Target, a nucleotidyltransferase domain protein from an unclassified Veillonella (possibly a single domain of it): MKTLDEIRNLIAPVLELYHVKSAYLFGSYARGEATETSDVDLFVVFDNDSISLFEVGGLLETLKEVLQMDVDLLTDGNKLTKRFQENLYRDMIHIYGDIYGEQRYIS

Starting binder, a nanobody (VHH): QVQLQESGGGLVQSGGSLRLSCAASRNISSFGYMGWYRQAPGNQRELVASIFSGDTIIYVDSVKGRFTISRDIAENTVYLQMNSLNPEDTAVYYCKGIIRGSYGPTHYWGKGTQVTVSS

Co-folded model of the target and the binder:
Amino acid sequence: MKTLDEIRNLIAPVLELYHVKSAYLFGSYARGEATETSDVDLFVVFDNDSISLFEVGGLLETLKEVLQMDVDLLTDGNKLTKRFQENLYRDMIHIYGDIYGEQRYIS
Amino acid sequence: QVQLQESGGGLVQSGGSLRLSCAASRNISSFGYMGWYRQAPGNQRELVASIFSGDTIIYVDSVKGRFTISRDIAENTVYLQMNSLNPEDTAVYYCKGIIRGSYGPTHYWGKGTQVTVSS
Repeated sequence: MKTLDEIRNLIAPVLELYHVKSAYLFGSYARGEATETSDVDLFVVFDNDSISLFEVGGLLETLKEVLQMDVDLLTDGNKLTKRFQENLYRDMIHIYGDIYGEQRYIS
Repeated sequence: QVQLQESGGGLVQSGGSLRLSCAASRNISSFGYMGWYRQAPGNQRELVASIFSGDTIIYVDSVKGRFTISRDIAENTVYLQMNSLNPEDTAVYYCKGIIRGSYGPTHYWGKGTQVTVSS
């Protein structure tokens, strides 16, 4: 089992490599309920409006390798049930990139 | 065309050391990621150590304290220093590189070098 800071440090260079704009933890790690068998659940937002499944697969594989843990990777929240979406937004913790990545930041 | 070539493998006795080299045909500063992987017979290929362009280094637990990854930009080479080797380290070792391009990351693999650790 890893701490949130350990997870942040391990995944940050991988997320940068794959041009992830922002990322959030959700699930048991975000709720502080993780056990030794818990997956690391990540919601990632890409800067590119078109990302291939091959690229997503490469990201997932590298994250699993680096963390040496099971990883669930969520890239599109719109295909989820309303209940899951509500739980996601309630629990998620920002861990990488622009904290306002989904909202345009006009200066 | 990007090419990666491993060298430095061989037969070594338990407790011994080897240094693997991965020579690149392109400036290694172009790689956002370079890593060493290994595959023992009957097993899947697994990560051993990696280095990112920002000099972040990651080791898998089984090699921490025994293996060191490094790079030499002038020689265009990434190294894996392997100390305190044991028979469980026997595998084909592969170098991997990832270059970030306009159309996303591209992955390159070397052909591998055999490391055999005798008891």

The site was largely helical. The target's Leu10, Pro13, Val14, Leu17, Tyr18, Glu55, Thr62, Glu65 and Val66 lay in helices, and its Lys2, His19 and Gln68 in loops. Residues are numbered sequentially along each chain, without an antibody numbering scheme. All structures and binding effects described here were computed, and none was measured.

In the starting model, the binder's CDR2 covered a nonpolar patch, with Phe52 against the target's Pro13 and Val14, Thr56 against Pro13, and Ile58 against Leu10 and Val66. From CDR3, Ile98, Arg100, Pro105 and His107 met the target stretch from Glu16 to His19. In the framework, Tyr37 and Leu47 met the target's Glu65, and Val60 and Asp61 its Gln68. Each variant was made from the best design so far, called the parent sequence, and compared with it. All replacements were in the binder.

Arg100Leu and Gly101Thr, made together in CDR3, gave a variant that ranked lower. Arg100 had hydrogen-bonded to the backbone of the target's Glu16 and lain against Leu17 and His19, whereas Gly101 had no consistent partner. The variant could not be placed on the target with confidence. Leucine lacks arginine's hydrogen-bonding tip and threonine restricts a backbone that glycine leaves free, so either could have been responsible.

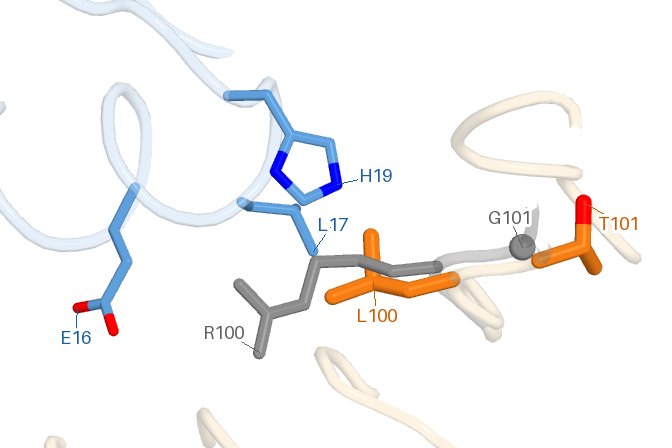
Arg100Leu and Gly101Thr near the target's Glu16, Leu17 and His19, with old side chains in gray, new ones in orange and target residues in blue. These views use one predicted model apiece and draw its polar contacts as dashes; the text counts only contacts that most of the models share.

With Tyr33Trp in CDR1 and Pro105Gly in CDR3, the binder was less likely to bind, by the model. Tyr33 had only grazed the target's Leu17, while Pro105 had rested on Tyr18. No reliable bound arrangement emerged. Glycine may have loosened the loop and given up the contact with Tyr18, or tryptophan may have been too bulky.

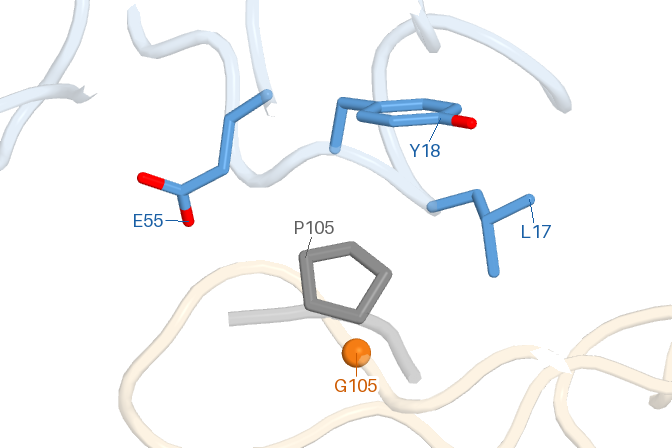
Pro105Gly, with the variant laid onto the earlier design's pose, beside the target's Leu17, Tyr18 and Glu55.

The CDR3 pair Arg100Met and His107Ile was predicted to destabilize the complex. Arg100 had donated a hydrogen bond to the target's Glu16 backbone, and His107 had formed one with Tyr18. Neither new side chain could supply those bonds, although the variant's position was too uncertain to show what they did instead or which replacement mattered.

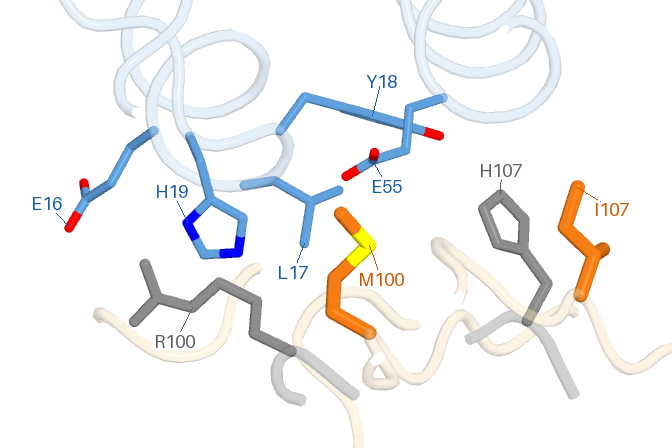
Arg100Met and His107Ile with the target's Glu16, Leu17, Tyr18, His19 and Glu55.

When Ile58Thr in CDR2 was combined with Arg100Tyr in CDR3, predicted binding was weaker. The first put a hydroxyl where isoleucine had touched the target's Leu10 and Val66. The second put a rigid, neutral ring where a flexible cation had lain along Leu17 and His19. The model found no convincing way to dock the variant, and the two effects could not be separated.

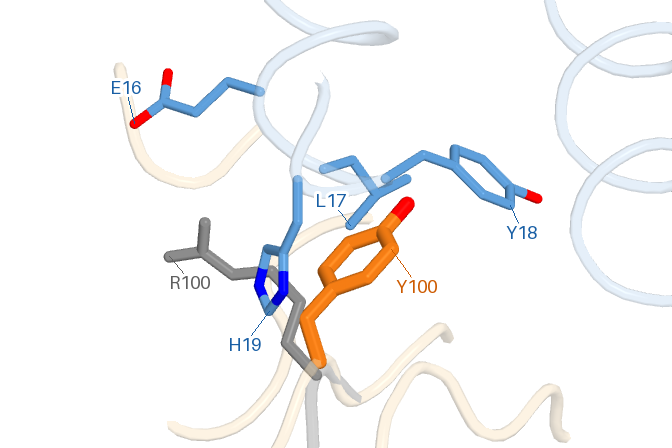
Arg100Tyr, with the variant overlaid on the earlier design's pose, near the target's Glu16, Leu17, Tyr18 and His19.

Phe52Gly in CDR2 and Gly104Asp in CDR3 came next, and the modelled interface deteriorated. Phe52 had covered the target's Pro13 and Val14, and Gly104 had just brushed Glu55. The binding mode became uncertain. Removing the ring would uncover nonpolar surface, and an aspartate near Glu55 could be repelled, so both were plausible causes. The starting binder was still the parent sequence.

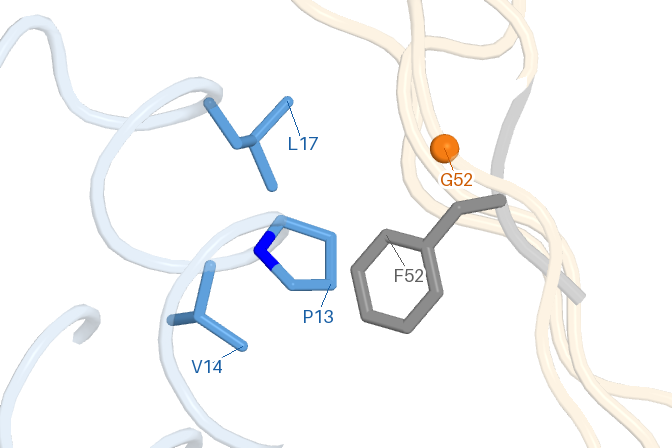
Phe52Gly opposite the target's Pro13, Val14 and Leu17.

Tyr33Phe in CDR1 together with Tyr103Lys in CDR3 made predicted binding much stronger. Both positions stayed at the fringe of the interface, with residue 33 skimming the target's Leu17 and residue 103 its Glu55, before and after. Elsewhere, the binder's Pro105 gained contact with Glu55, and Arg100 lost its hydrogen bond to the Glu16 backbone. Dropping a hydroxyl near a leucine and adding positive charge near a glutamate were both chemically reasonable, but these faint contacts did not account for so large a gain, and neither replacement could be credited alone. This variant became the parent sequence.

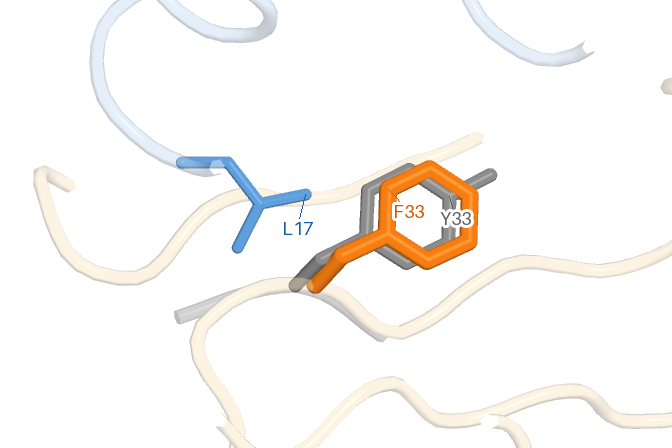
Tyr33Phe beside the target's Leu17.

Ile58Val, in CDR2, ranked lower than the new parent sequence. Valine still reached the target's Leu10 and Val66, and in CDR3 Arg100 recovered its bond to the Glu16 backbone while the backbone of Gly101 gained one to His19. Those additions did not compensate. With one carbon fewer, valine probably filled the nonpolar space less completely.

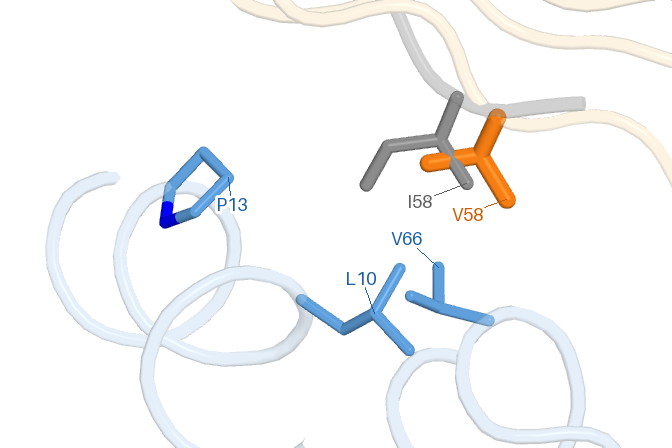
Ile58Val among the target's Leu10, Pro13 and Val66.

With Ile58Phe, the modelled interface deteriorated sharply. The ring kept isoleucine's contacts with the target's Leu10 and Val66 and added Pro13, and the binder's Gly101 bonded through its backbone to His19. In the framework, however, Leu47 left the target's Val66, and the Asp61 backbone lost its hydrogen bond to Gln68. The larger, flatter side chain may have wedged the neighbouring framework away.

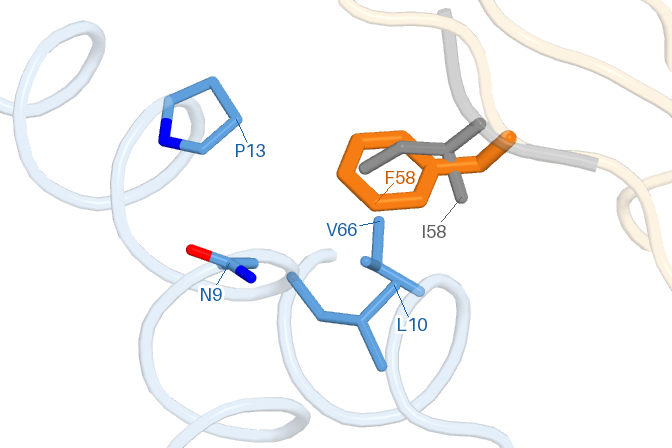
Ile58Phe with the target's Asn9, Leu10, Pro13 and Val66.

Ile58Thr, this time alone, was predicted to destabilize the complex considerably. Threonine held on to the target's Leu10 but not Val66. The binder also lost the bond from Asp61 to Gln68 and the contact of Pro105 with Glu55. Threonine is close to valine in size yet cost more, suggesting that this patch penalized polarity as well as a poor fit. Ile58 was kept.

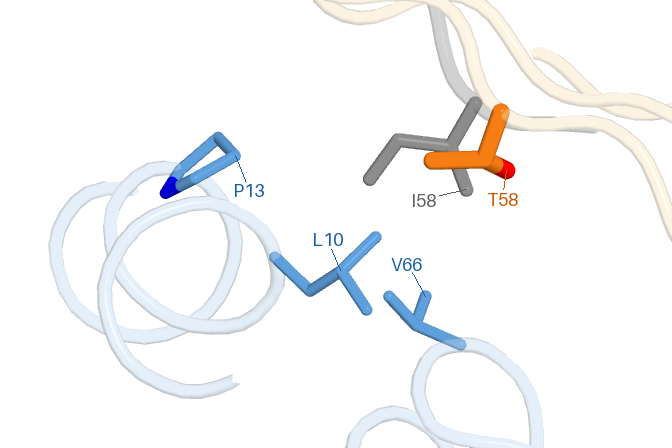
Ile58Thr facing the target's Leu10, Pro13 and Val66.

Lys103His, in CDR3, left predicted binding essentially unchanged. Like lysine, histidine made only glancing contact with the target's Glu55. Since histidine is mostly uncharged at neutral pH, a full positive charge here appeared unnecessary. The parent sequence kept Lys103.

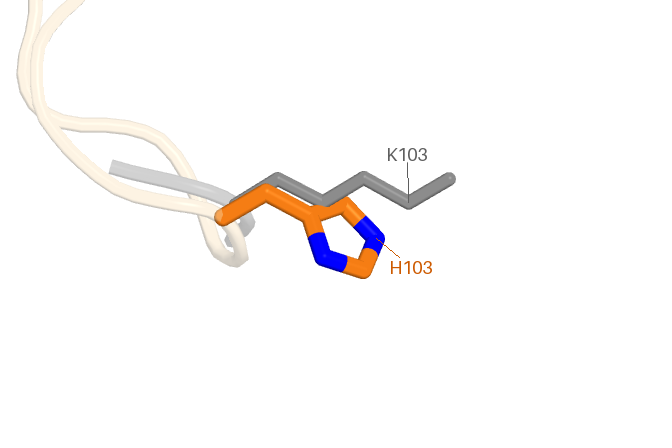
Lys103His, with no target residue near enough to be drawn.

After His107Leu, also in CDR3, the binder was far less likely to bind, by the model. Histidine had hydrogen-bonded to the target's Tyr18, and with leucine there was no longer a trustworthy model of the complex. The polar ring may have mattered through that bond, through its shape or by supporting the loop. The result also suggested that His107Ile could have contributed to the earlier loss alongside Arg100Met.

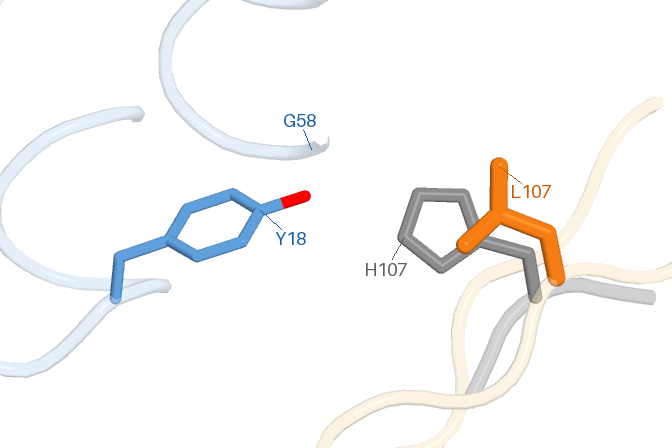
His107Leu near the target's Tyr18 and Gly58.

Phe52Tyr, in CDR2, ranked far lower. Phenylalanine had sat against the target's Pro13 and Val14, and adding a single hydroxyl left the model unsure where the binder belonged. One possible reading was that the tip of the ring faced nonpolar surface with neither room nor a partner for a polar group.

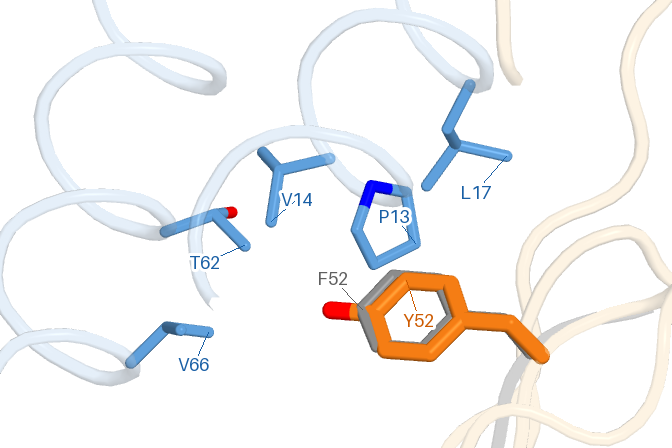
Phe52Tyr with the target's Pro13, Val14, Leu17, Thr62 and Val66.

Phe33Tyr in CDR1 with Pro105Ser in CDR3 ranked about level with the parent sequence. Tyrosine made fuller contact with the target's Leu17 than phenylalanine had. Serine traded proline's contacts with Tyr18 and Glu55 for hydrogen bonds to Glu55 through its backbone and side chain. Meanwhile, the binder's Asp61 lost its bond to Gln68 and Ile98 drew back from Leu17. Gains and losses may have cancelled, and neither replacement was carried forward.

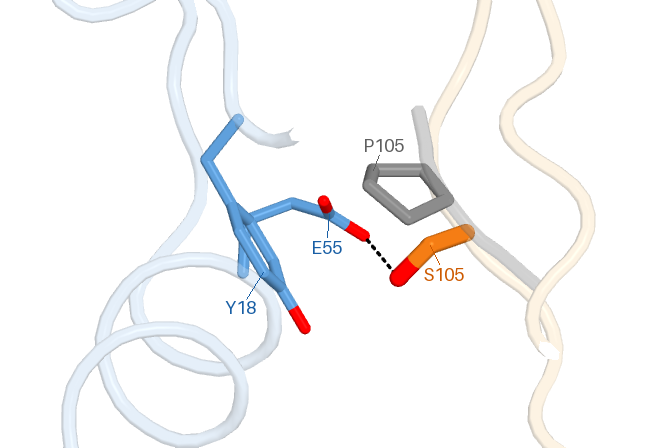
Pro105Ser next to the target's Tyr18 and Glu55.

For Phe52Trp, predicted binding was much weaker. Tryptophan retained the target's Pro13 and Val14 and extended to Leu17, but the binder's Thr56 lost Pro13, Ile58 lost Val66 and Asp61 lost its bond to Gln68. The double ring seemed to gain its own contact by displacing its neighbours.

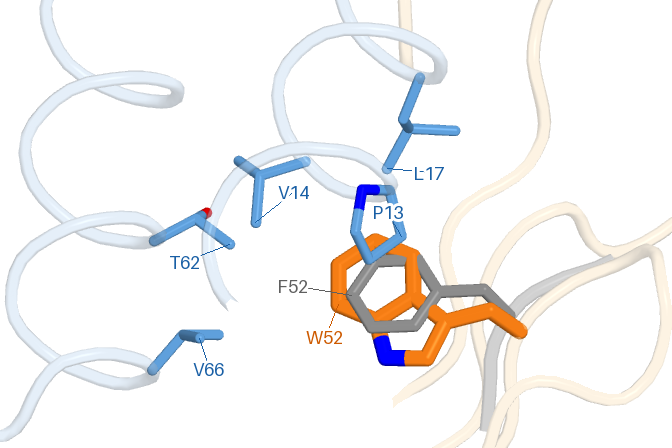
Phe52Trp with the target's Pro13, Val14, Leu17, Thr62 and Val66.

Pro105Leu, in CDR3, was predicted to stabilize the complex. Proline had lain against the target's Tyr18 and Glu55. Leucine kept Tyr18, reached Leu17 and hydrogen-bonded to Glu55 through its backbone. Unlike proline, it has a backbone NH to donate, and unlike serine or glycine, it has a sizeable nonpolar side chain, a combination that probably suited this spot. The binder's Ile98 eased away from Leu17, and His107 lost its bond to Tyr18, so that bond alone was unlikely to explain the importance of histidine. Leu105 entered the parent sequence.

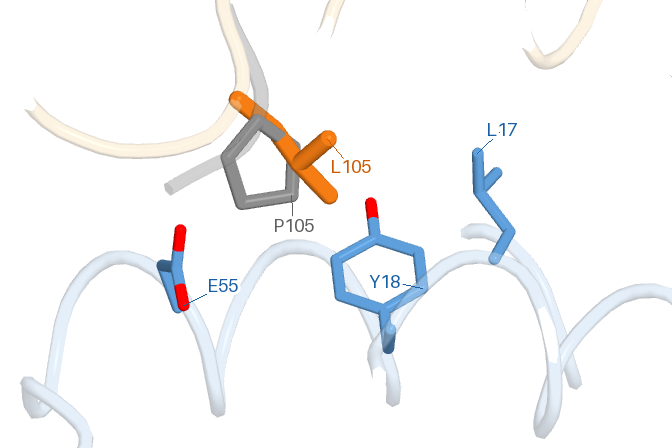
Pro105Leu with the target's Leu17, Tyr18 and Glu55.

With Phe52Leu, the modelled interface deteriorated markedly. Leucine touched the target's Pro13 and Val14 as phenylalanine had, and the binder's Ile98 returned to Leu17, but Leu47 lost Val66 and Asp61 lost its bond to Gln68. Nonpolar character was apparently not enough. Taken with tyrosine and tryptophan, this pointed to a close match between the patch and an unsubstituted phenyl ring, and Phe52 stayed.

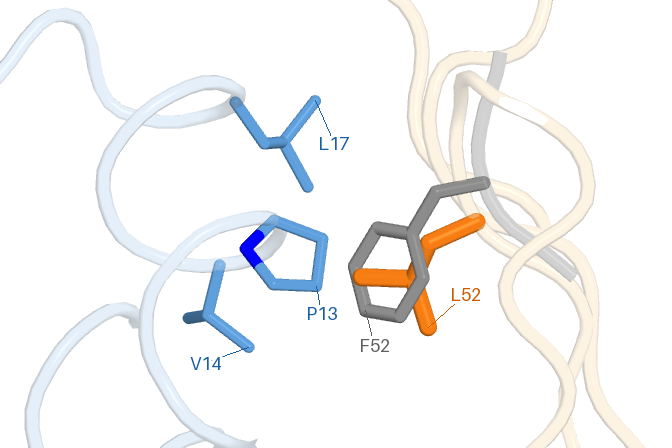
Phe52Leu opposite the target's Pro13, Val14 and Leu17.

Ile98Met, in CDR3, made the binder more likely to bind, by the model. Isoleucine had by then only skimmed the target's Leu17 and Tyr18, and methionine did the same while also brushing Thr62. A longer, unbranched side chain may have settled more easily between the two proteins, but the contacts were too slight to explain the gain. The replacement was kept.

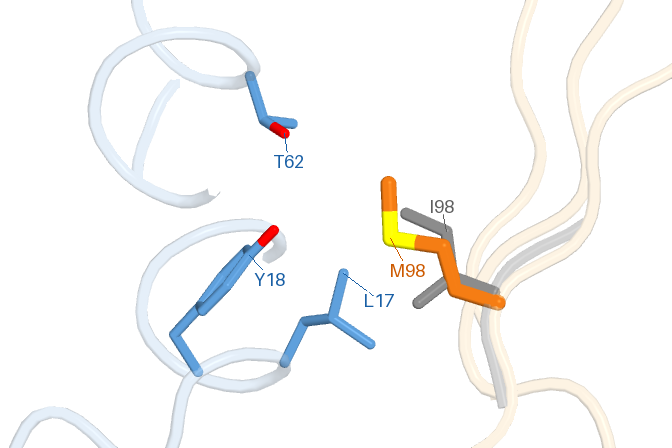
Ile98Met near the target's Leu17, Tyr18 and Thr62.

That variant was the best design overall. It carried Tyr33Phe, Ile98Met, Tyr103Lys and Pro105Leu, ranked far above the starting binder and had a confidently predicted interface.

Final binder: QVQLQESGGGLVQSGGSLRLSCAASRNISSFGFMGWYRQAPGNQRELVASIFSGDTIIYVDSVKGRFTISRDIAENTVYLQMNSLNPEDTAVYYCKGMIRGSKGLTHYWGKGTQVTVSS

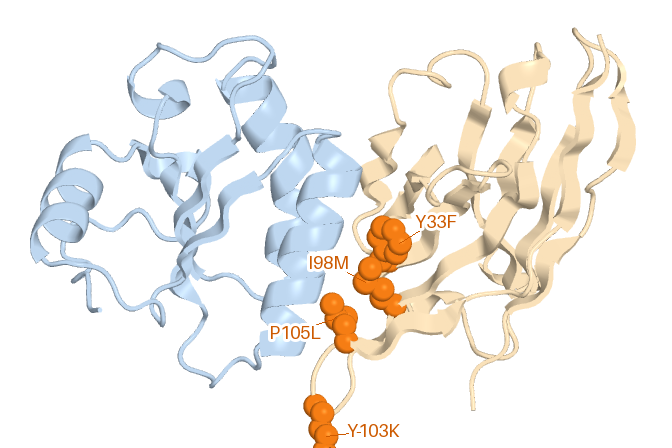
The whole final complex, with the target in pale blue, the binder in pale orange and the side chains that differ from the start as orange spheres.

For this target, the predictions favored closely fitted nonpolar cover over its Leu10, Pro13, Val14, Leu17 and Val66. In the binder, that meant phenylalanine at 52 and isoleucine at 58, where smaller, larger and more polar side chains all ranked lower. Around them in the final model, Thr56 met the target's Pro13 and Phe33 its Leu17. The framework, which was never varied, supplied a hydrogen bond from Tyr37 to the target's Glu65, along with contacts from Leu47 to Glu65 and Val66 and from Val60 to Gln68.

In CDR3, the predictions favored leucine at 105, covering the target's Leu17 and Tyr18 while bonding to Glu55 through its backbone, together with methionine at 98 and histidine at 107. Position 103 accepted lysine or histidine. Arg100 ended with a salt bridge to the target's Glu55, a hydrogen bond to the Leu17 backbone and contact with His19. It appeared worth keeping, although it was only ever replaced alongside another residue. The changes the model most clearly disfavored were a hydroxyl or extra bulk at 52 or 58, a smaller nonpolar side chain at either, and leucine in place of His107.